# Reshaping a minibinder for an IS200-family transposase

The starting design is a 93-residue minibinder that sets a strand and a helix against an IS200-family transposase from an unclassified member of the Parcubacteria group.

Target sequence: MITVNLHILLFSLQIHLCWITKYRYKVLKDQIGQRAKTLIRRICTEENVEIISGSISPDHVHLLVSIDPSLSISKLVKYLKGKTSRRLQMEFPELGKKYWEQHLWARGYFAVTVGNVTAKMIEEYINHHFEGKEHEDSFRVEQ

Starting binder: QKILDFKFKVDEDNNVEMSLITDDGEEYKVELKYKKSKKMTKEEKKSYYFLLAIALNTLELFLKAEGLKPDYRFEYRGKKYSFDEFKEFVEKQ

Predicted starting complex, target first:
């Protein structure tokens, strides 16, 4: 809790999230990656979660989000992982076959609360693959 | 600034909590949520160590933001590591 309340009294919490594909299969490319981005945005909108920055790499997802302090991080991650796993496997039969219609995502997730200064450093870390490229979108799919 | 206290804990469910306390009272807490209390398969270990690497990178970013260096040692399953050694170990898993 001290990391949440250390120096800055925040009206919202900024959270860095990361989770990965089961077996680290590099499946989040092209259409699948773009659809995962759309689904994640939709779920976050429905949960009143603002995406500050994010990236979808072929085998993992990074999100930097702003949330209401009353929102359970574990519940948010459960929604994100569960709904995207079901929708992506339904919409992409080859993905459903690869995972035998089971879990798309590996067990576990990373989460940490961040302050405004450290959020910029986390954002740069998330976007390392896009360094040197002009960005119009803070939530991108790695090409 | 100096690190007064460092805590590194892996619980029976393989959740990780790291915390640092500096001499001016700042505390940094980084956690990995995994929730598996039995032996991990080889595939599960790869996933776990990937997330642990992210946690270590995040801790390093927080320390750099405060102008601090990690000069403590990790003990993990009976072996001691510097921060850089532990980071390398985790990344090679």
């Amino acid at each position: 809790m001290i990391t949440v309340n250390l120096h800055i009294l925040l009206f919202s919490l900024q959270i860095h999230l990361c989770w990965i594909t089961k077996y680290r299969y590099k499946v989040l490319k092209d259409q699948i990656g773009q659809r995962a981005k759309t689904l994640i945005r939709r779920i976050c909108t429905e949960e009143n979660v603002e995406i500050i920055s994010g990236s979808i790499s072929p085998d993992h997802v990074h999100l930097l989000v702003s949330i209401d302090p009353s929102l359970s991080i574990s519940k948010l991650v459960k929604y994100l992982k569960g709904k995207t796993s079901r929708r992506l496997q339904m919409e992409f039969p080859e993905l459903g076959k690869k995972y035998w219609e089971q879990h798309l995502w590996a067990r576990g997730y990373f989460a940490v609360t961040v302050g405004n200064v450290t959020a910029k450093m986390i954002e740069e870390y998330i976007n390392h693959h896009f360094e040197g490229k002009e960005h119009e979108d803070s939530f991108r799919v790695e090409q | 600034q100096k690190i007064l206290d460092f805590k590194f804990k892996v619980d029976e469910d393989n959740n990780v909590e790291m915390s640092l306390i500096t001499d001016d009272g700042e505390e940094y807490k980084v956690e990995l949520k995994y929730k598996k209390s039995k032996k991990m398969t080889k595939e599960e270990k790869k996933s776990y160590y990937f997330l642990l690497a992210i946690a270590l990178n995040t801790l390093e970013l927080f320390l750099k933001a405060e102008g601090l260096k990690p000069d403590y040692r990790f003990e993990y399953r009976g072996k001691k590591y510097s921060f850089d050694e532990f980071k390398e170990f985790v990344e090679k898993q």

The binder's third strand pairs with the target's backbone at Tyr109. Its first helix covers a largely hydrophobic patch of target sheet that includes Cys18, Ile20 and Phe110, while a binder loop meets the target's Arg107.

All structures and binding effects here are model predictions, so experiments might show otherwise. Each variant is built from and compared with the best design so far, called the reference.

## Lysine 29 to glutamate

Q: How does swapping lysine 29 to glutamate affect recognition of the target?

A: Predicted recognition is essentially the same, so the reference stays. On the binder's strand, lysine only grazes the target's Val112, and glutamate brushes Asn5, Ala111 and Val112. Such light contact probably leaves charge unimportant.

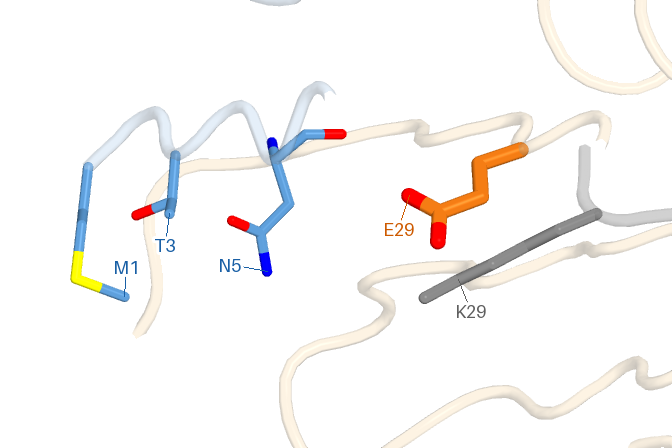
Lysine 29 to glutamate near target Met1, Thr3 and Asn5, with the old side chain gray, the new one orange and target residues blue. Dashes in these pictures mark polar contacts in a single prediction; the discussion ignores those that don't recur across predictions.

## Tyrosine 34 to tryptophan

Q: Could tyrosine 34 to tryptophan weaken the interaction?

A: Unlikely; it is predicted to strengthen it, and this variant becomes the reference. The loop tyrosine rests against the target's Arg107, while tryptophan also reaches Gly108. Its broader ring may cover this target loop better.

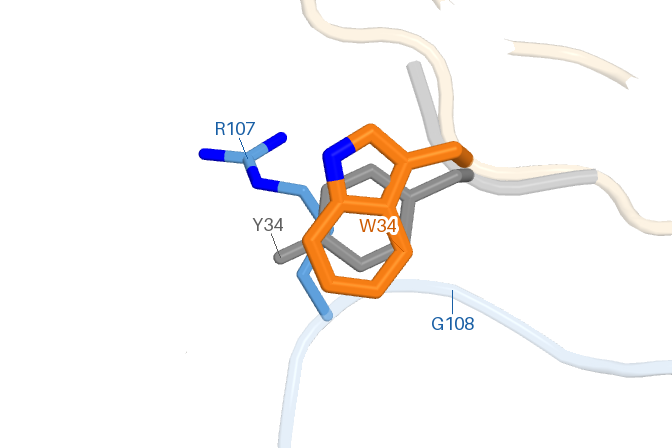
Tyrosine 34 to tryptophan beside target Arg107 and Gly108.

## Phenylalanine 50 to aspartate, leucine 51 to glutamate

Q: Do phenylalanine 50 to aspartate and leucine 51 to glutamate tend to improve or spoil binding?

A: They are predicted to spoil it badly and are dropped. In the reference helix, Phe50 touches the target's Ile20, Arg24 and His60, and Leu51 touches Cys18 and Tyr109. The variant cannot be placed reliably. Burying charges here is probably costly, though neither swap can be blamed alone.

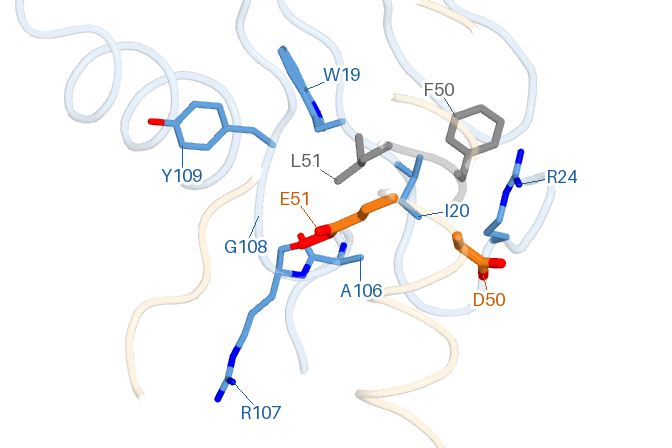
Phenylalanine 50 to aspartate and leucine 51 to glutamate near target Ile20, Arg24 and Tyr109.

## Serine 47 to leucine, alanine 55 to phenylalanine

Q: Would you expect serine 47 to leucine with alanine 55 to phenylalanine to destabilise the complex?

A: Yes, severely in the model, so neither is kept. The small helix residues Ser47 and Ala55 sit against the target's Ile20 and Phe110, respectively. With both enlarged, no dependable arrangement emerges, perhaps through crowding at either site.

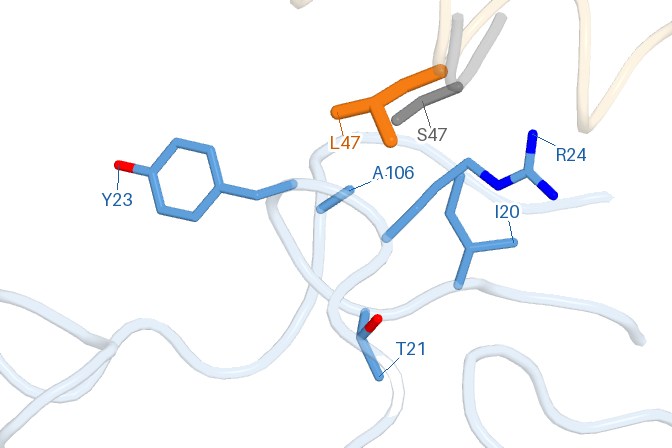
Serine 47 to leucine near target Ile20, Tyr23 and Ala106.

## Serine 47 to methionine

Q: Does serine 47 to methionine give the target a stronger partner than the reference?

A: No, a much weaker one is predicted, and serine stays. Serine fits against the target's Ile20, whereas methionine leaves the binder's placement uncertain. This single swap suggests there is little room for a long side chain.

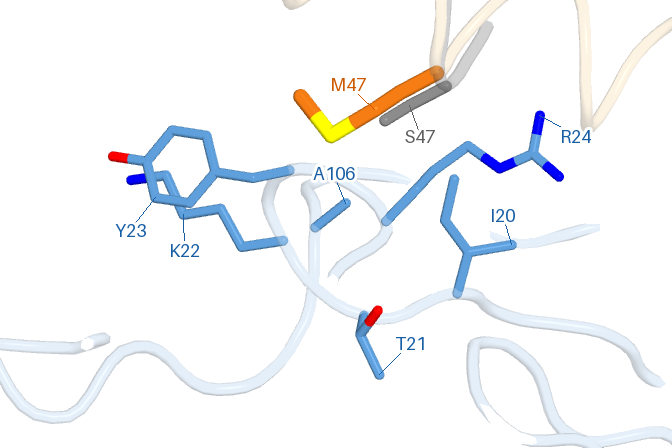
Serine 47 to methionine near target Ile20, Arg24 and Ala106.

## Glutamate 43 to serine

Q: What does glutamate 43 to serine do to recognition?

A: Predicted recognition suffers, so glutamate stays. Both side chains touch the target's Tyr23 from the helix, but the variant loses a distant contact between binder Phe62 and target Val114. The shorter residue may let the helix shift.

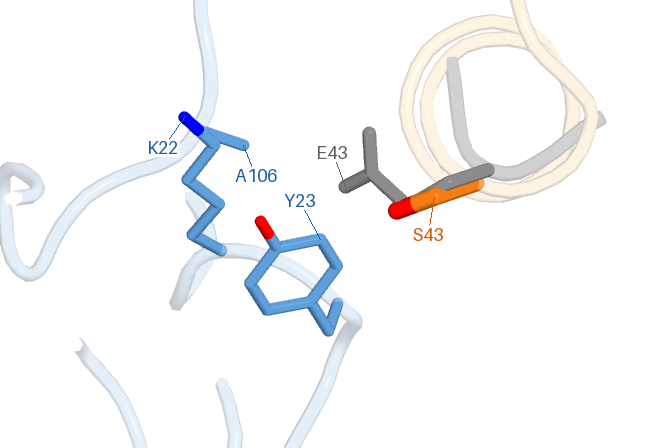
Glutamate 43 to serine near target Lys22, Tyr23 and Ala106.

## Leucine 51 to alanine

Q: Could leucine 51 to alanine weaken the interaction?

A: Yes, a large weakening is predicted, and the reference stands. Leucine lies against the target's Cys18 and Tyr109; with alanine, the model finds no convincing fit. Trimming the side chain probably leaves a hole in the interface.

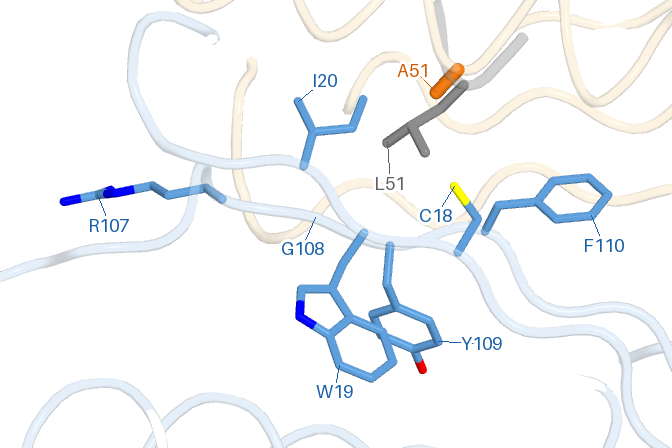
Leucine 51 to alanine near target Cys18, Tyr109 and Phe110.

## Leucine 51 to proline

Q: Does leucine 51 to proline tend to improve or spoil binding?

A: It is predicted to spoil it severely and is discarded. Leucine's fit against target Cys18 and Tyr109 gives way to an unresolved binding mode. Proline is shorter and lacks a backbone hydrogen-bond donor, so it may disturb both packing and helix.

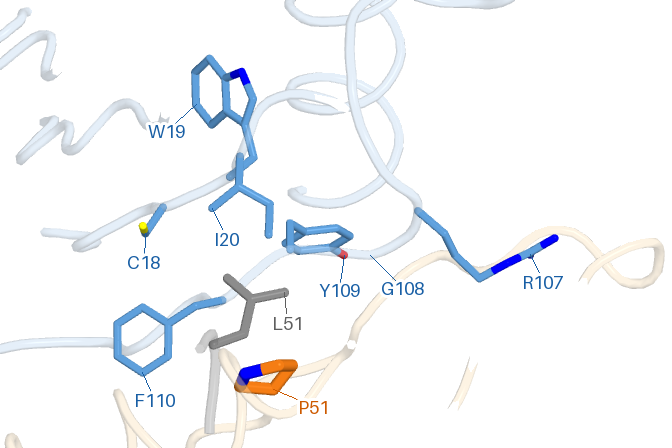
Leucine 51 to proline, overlaid on the earlier design's pose, near target Cys18 and Tyr109.

## Glutamate 31 to glutamine, leucine 32 to glutamine

Q: Would you expect glutamate 31 to glutamine with leucine 32 to glutamine to destabilise the complex?

A: Yes, the computed complex is less stable, so both are dropped. On the reference strand, Glu31 pairs backbones with the target's Ala111, and Leu32 skims Tyr109. The variant's position is uncertain. Losing a hydrophobic residue might unsettle the strand, but the swaps' effects cannot be separated.

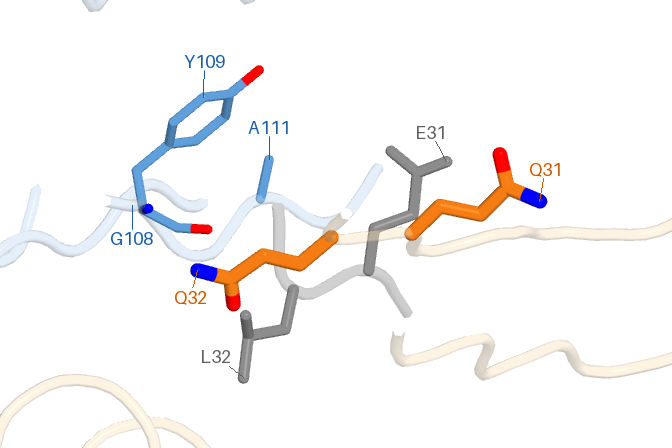
Glutamate 31 and leucine 32 to glutamine, overlaid on the earlier design's pose, near target Tyr109 and Ala111.

## Lysine 29 to arginine

Q: Does lysine 29 to arginine give the target a stronger partner?

A: No, an equivalent one is predicted, and lysine stays. Arginine keeps lysine's glancing contact with target Val112 and Thr113 and also brushes Ala111, apparently too lightly to matter.

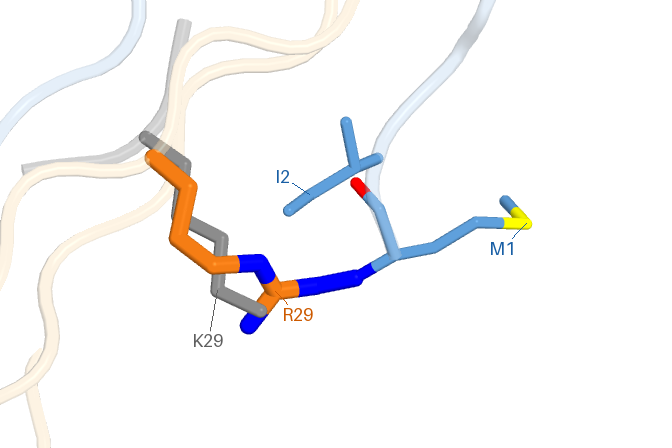
Lysine 29 to arginine near target Met1 and Ile2.

## Serine 47 to proline, leucine 51 to phenylalanine

Q: How do serine 47 to proline and leucine 51 to phenylalanine affect recognition?

A: Recognition is predicted to suffer, so neither is kept. Proline retains the target's Ile20 and adds Ala106. Phenylalanine spreads beyond Cys18 and Tyr109 to target Trp19, Ile20, Gly108 and Phe110. However, binder Lys33 loses its backbone bond and packing with Tyr109, so the extra helix contact may come at the strand's expense.

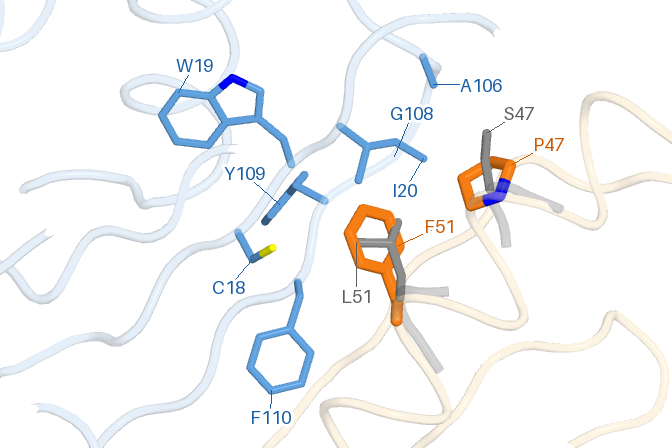
Serine 47 to proline and leucine 51 to phenylalanine near target Ile20, Ala106 and Tyr109.

## Leucine 51 to isoleucine

Q: Could leucine 51 to isoleucine weaken the interaction?

A: Yes, it is predicted to, and leucine stays. Isoleucine touches target Ile20 and Phe110 in place of Cys18 and Tyr109. Binder Trp34 also leaves target Gly108, and binder Asn57 loses its hydrogen bond to target Tyr125. The two side chains are equal in size, so shape seems to matter.

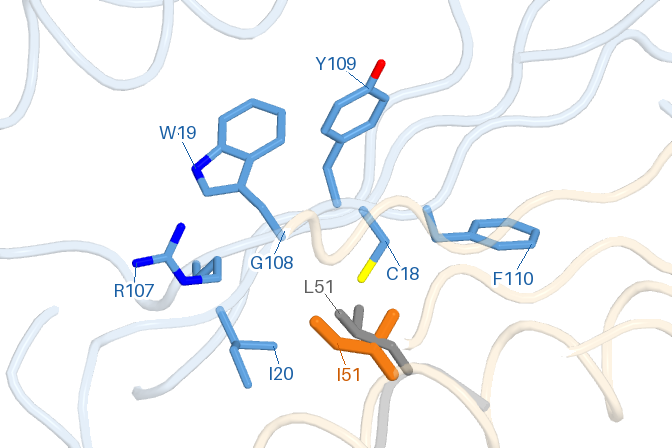
Leucine 51 to isoleucine near target Cys18, Ile20 and Phe110.

## Lysine 29 to phenylalanine

Q: Does lysine 29 to phenylalanine tend to improve or spoil binding?

A: In the prediction it does neither, so the reference holds. Like lysine, the ring only skims target Val112 and Thr113, while binder Trp34 slips off target Gly108. Position 29 appears tolerant of very different chemistries.

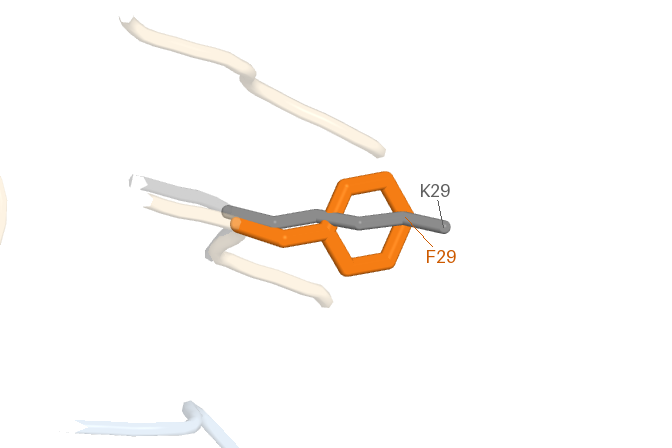
Lysine 29 to phenylalanine, with no target residue close enough to be drawn.

## Lysine 36 to glutamate, leucine 51 to asparagine

Q: Would you expect lysine 36 to glutamate with leucine 51 to asparagine to destabilise the complex?

A: Yes, greatly in the model, and both are dropped. The binder's loop residue Lys36 lies against the like-charged target Arg107, so glutamate looks attractive, but the variant has no trustworthy docked position. Replacing Leu51 with a polar residue beside target Cys18 and Tyr109 plausibly dominates, leaving the charge reversal's own effect unknown.

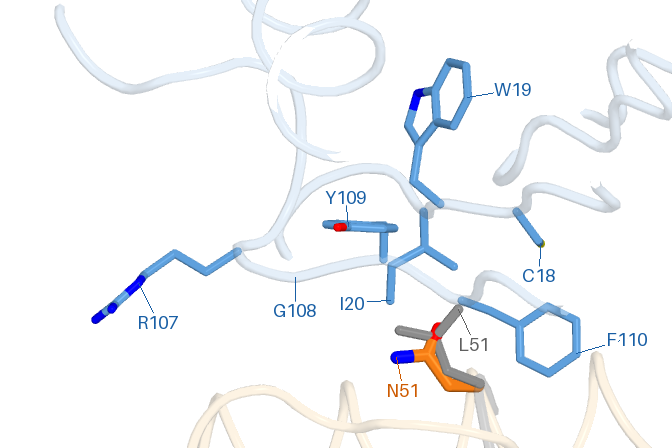
Leucine 51 to asparagine near target Cys18, Tyr109 and Phe110.

## Isoleucine 54 to leucine

Q: Does isoleucine 54 to leucine give the target a stronger partner?

A: Yes, a much stronger one is predicted, and it becomes the reference. This helix position keeps target Phe110 and trades Cys18 and His62 for His60. Binder Lys29 gains a backbone bond with target Thr113, and binder Thr58 meets target His16. The binder's Val30, Trp34 and Phe50 lose contact with Phe110, Gly108 and His60, respectively. Leucine's different branching may reseat the helix and allow longer strand pairing.

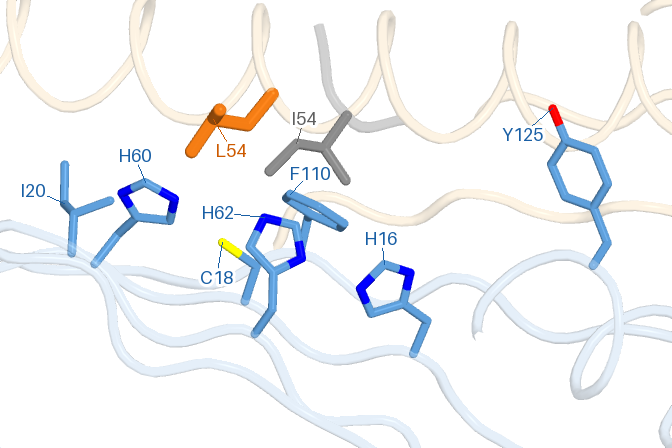
Isoleucine 54 to leucine near target Cys18, His60, His62 and Phe110.

## Glutamate 44 to aspartate, threonine 58 to serine

Q: What do glutamate 44 to aspartate and threonine 58 to serine do to recognition?

A: Predicted recognition suffers greatly, so neither is kept. Both sit in the helix, where either acid at 44 just grazes target Arg107. Thr58 rests on target His16 and Phe110, whereas serine only brushes His16, Val112 and Ile122. New contacts from binder Leu32 to Phe110 and Trp34 to Gly108 do not compensate. Threonine's lost methyl is a plausible cause, though it is not tested alone.

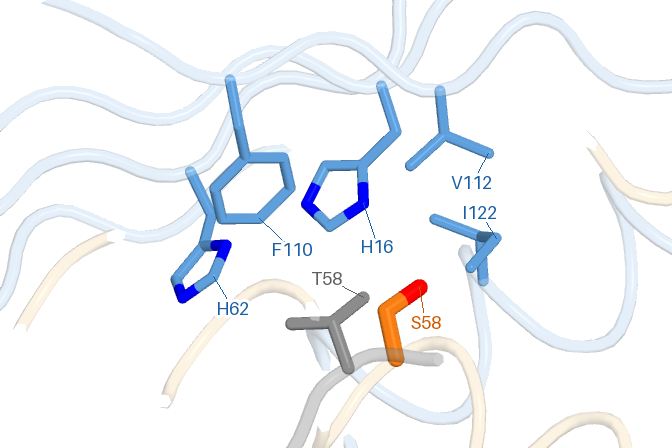
Threonine 58 to serine near target His16, Phe110 and Val112.

## Glutamate 31 to isoleucine

Q: Could glutamate 31 to isoleucine weaken the interaction?

A: Yes, a large weakening is predicted, and glutamate stays. The strand's backbone bond to target Ala111 survives. Binder Glu44 gains a salt bridge with target Arg107, while binder Thr58 loses target His16. These changes do not readily explain so large a drop.

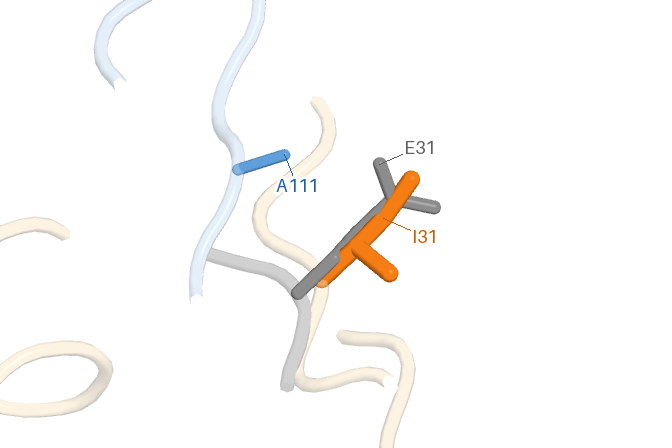
Glutamate 31 to isoleucine beside target Ala111.

## Lysine 33 to isoleucine, phenylalanine 50 to tyrosine

Q: Do lysine 33 to isoleucine and phenylalanine 50 to tyrosine tend to improve or spoil binding?

A: They are predicted to improve it, and both enter the reference. Isoleucine, which suits strands, preserves the backbone bond and packing with target Tyr109. Tyrosine keeps target Ile20 and Arg24 while adding contact and a hydrogen bond with Asp59. Binder Trp34 also gains a backbone hydrogen bond to target Arg107. The new hydroxyl may help, but the credit belongs to the pair.

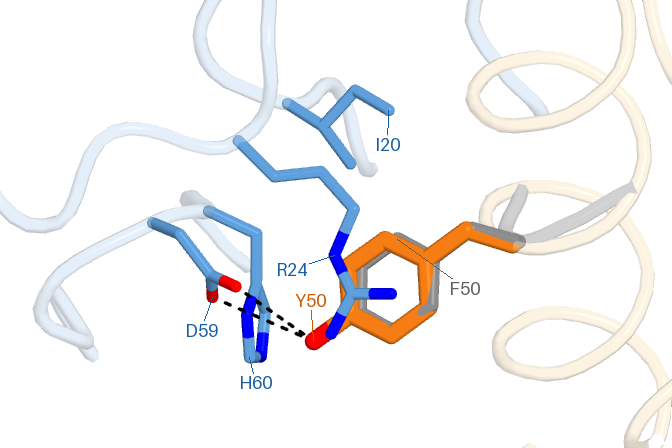
Phenylalanine 50 to tyrosine near target Ile20, Arg24, Asp59 and His60.

## Alanine 55 to methionine

Q: Would you expect alanine 55 to methionine to destabilise the complex?

A: No, predicted stability is about the same, and alanine stays. Both residues touch target Phe110. Binder Leu32 gains contact with that ring as Leu54 loses it, and Trp34 loses its backbone bond to target Arg107. The changes may roughly cancel.

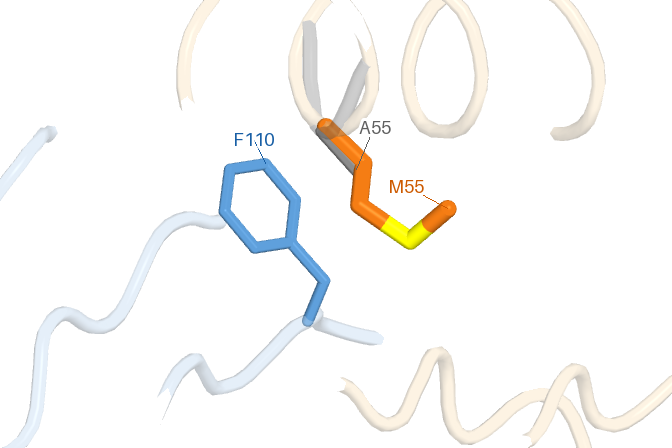
Alanine 55 to methionine beside target Phe110.

## What this target wants from a binder

The best design carries tyrosine 34 to tryptophan, isoleucine 54 to leucine, lysine 33 to isoleucine and phenylalanine 50 to tyrosine. It is predicted to bind far better than the start, with a confidently modelled interface.

Final binder: QKILDFKFKVDEDNNVEMSLITDDGEEYKVELIWKKSKKMTKEEKKSYYYLLALALNTLELFLKAEGLKPDYRFEYRGKKYSFDEFKEFVEKQ

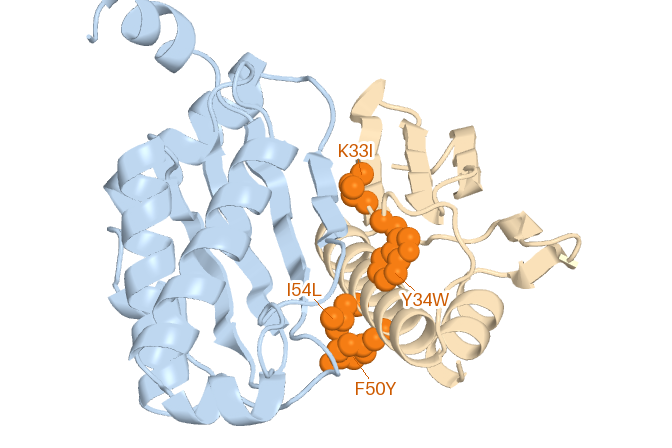
The final complex, with the target pale blue, the binder pale orange and side chains that differ from the start as orange spheres.

The predictions favor a binder strand whose positions 27, 29, 31 and 33 pair backbones with target Gly115, Thr113, Ala111 and Tyr109. The side chain at 29 can vary, while glutamate is preferred at 31 and tryptophan at 34, against target Arg107.

On the helix, they favor leucines at 51 and 54 over the target's Phe110 patch, small serine at 47 and glutamate at 43. Thr58 against target His16 and Tyr50 reaching target Asp59 also look useful, though each is judged only in a paired swap, as is Ile33.

The predictions argue against long side chains at 47, isoleucine at 31, and shrinking, rebranching or adding polarity to Leu51. Extra contacts appear less valuable than a fit that keeps helix and strand seated together.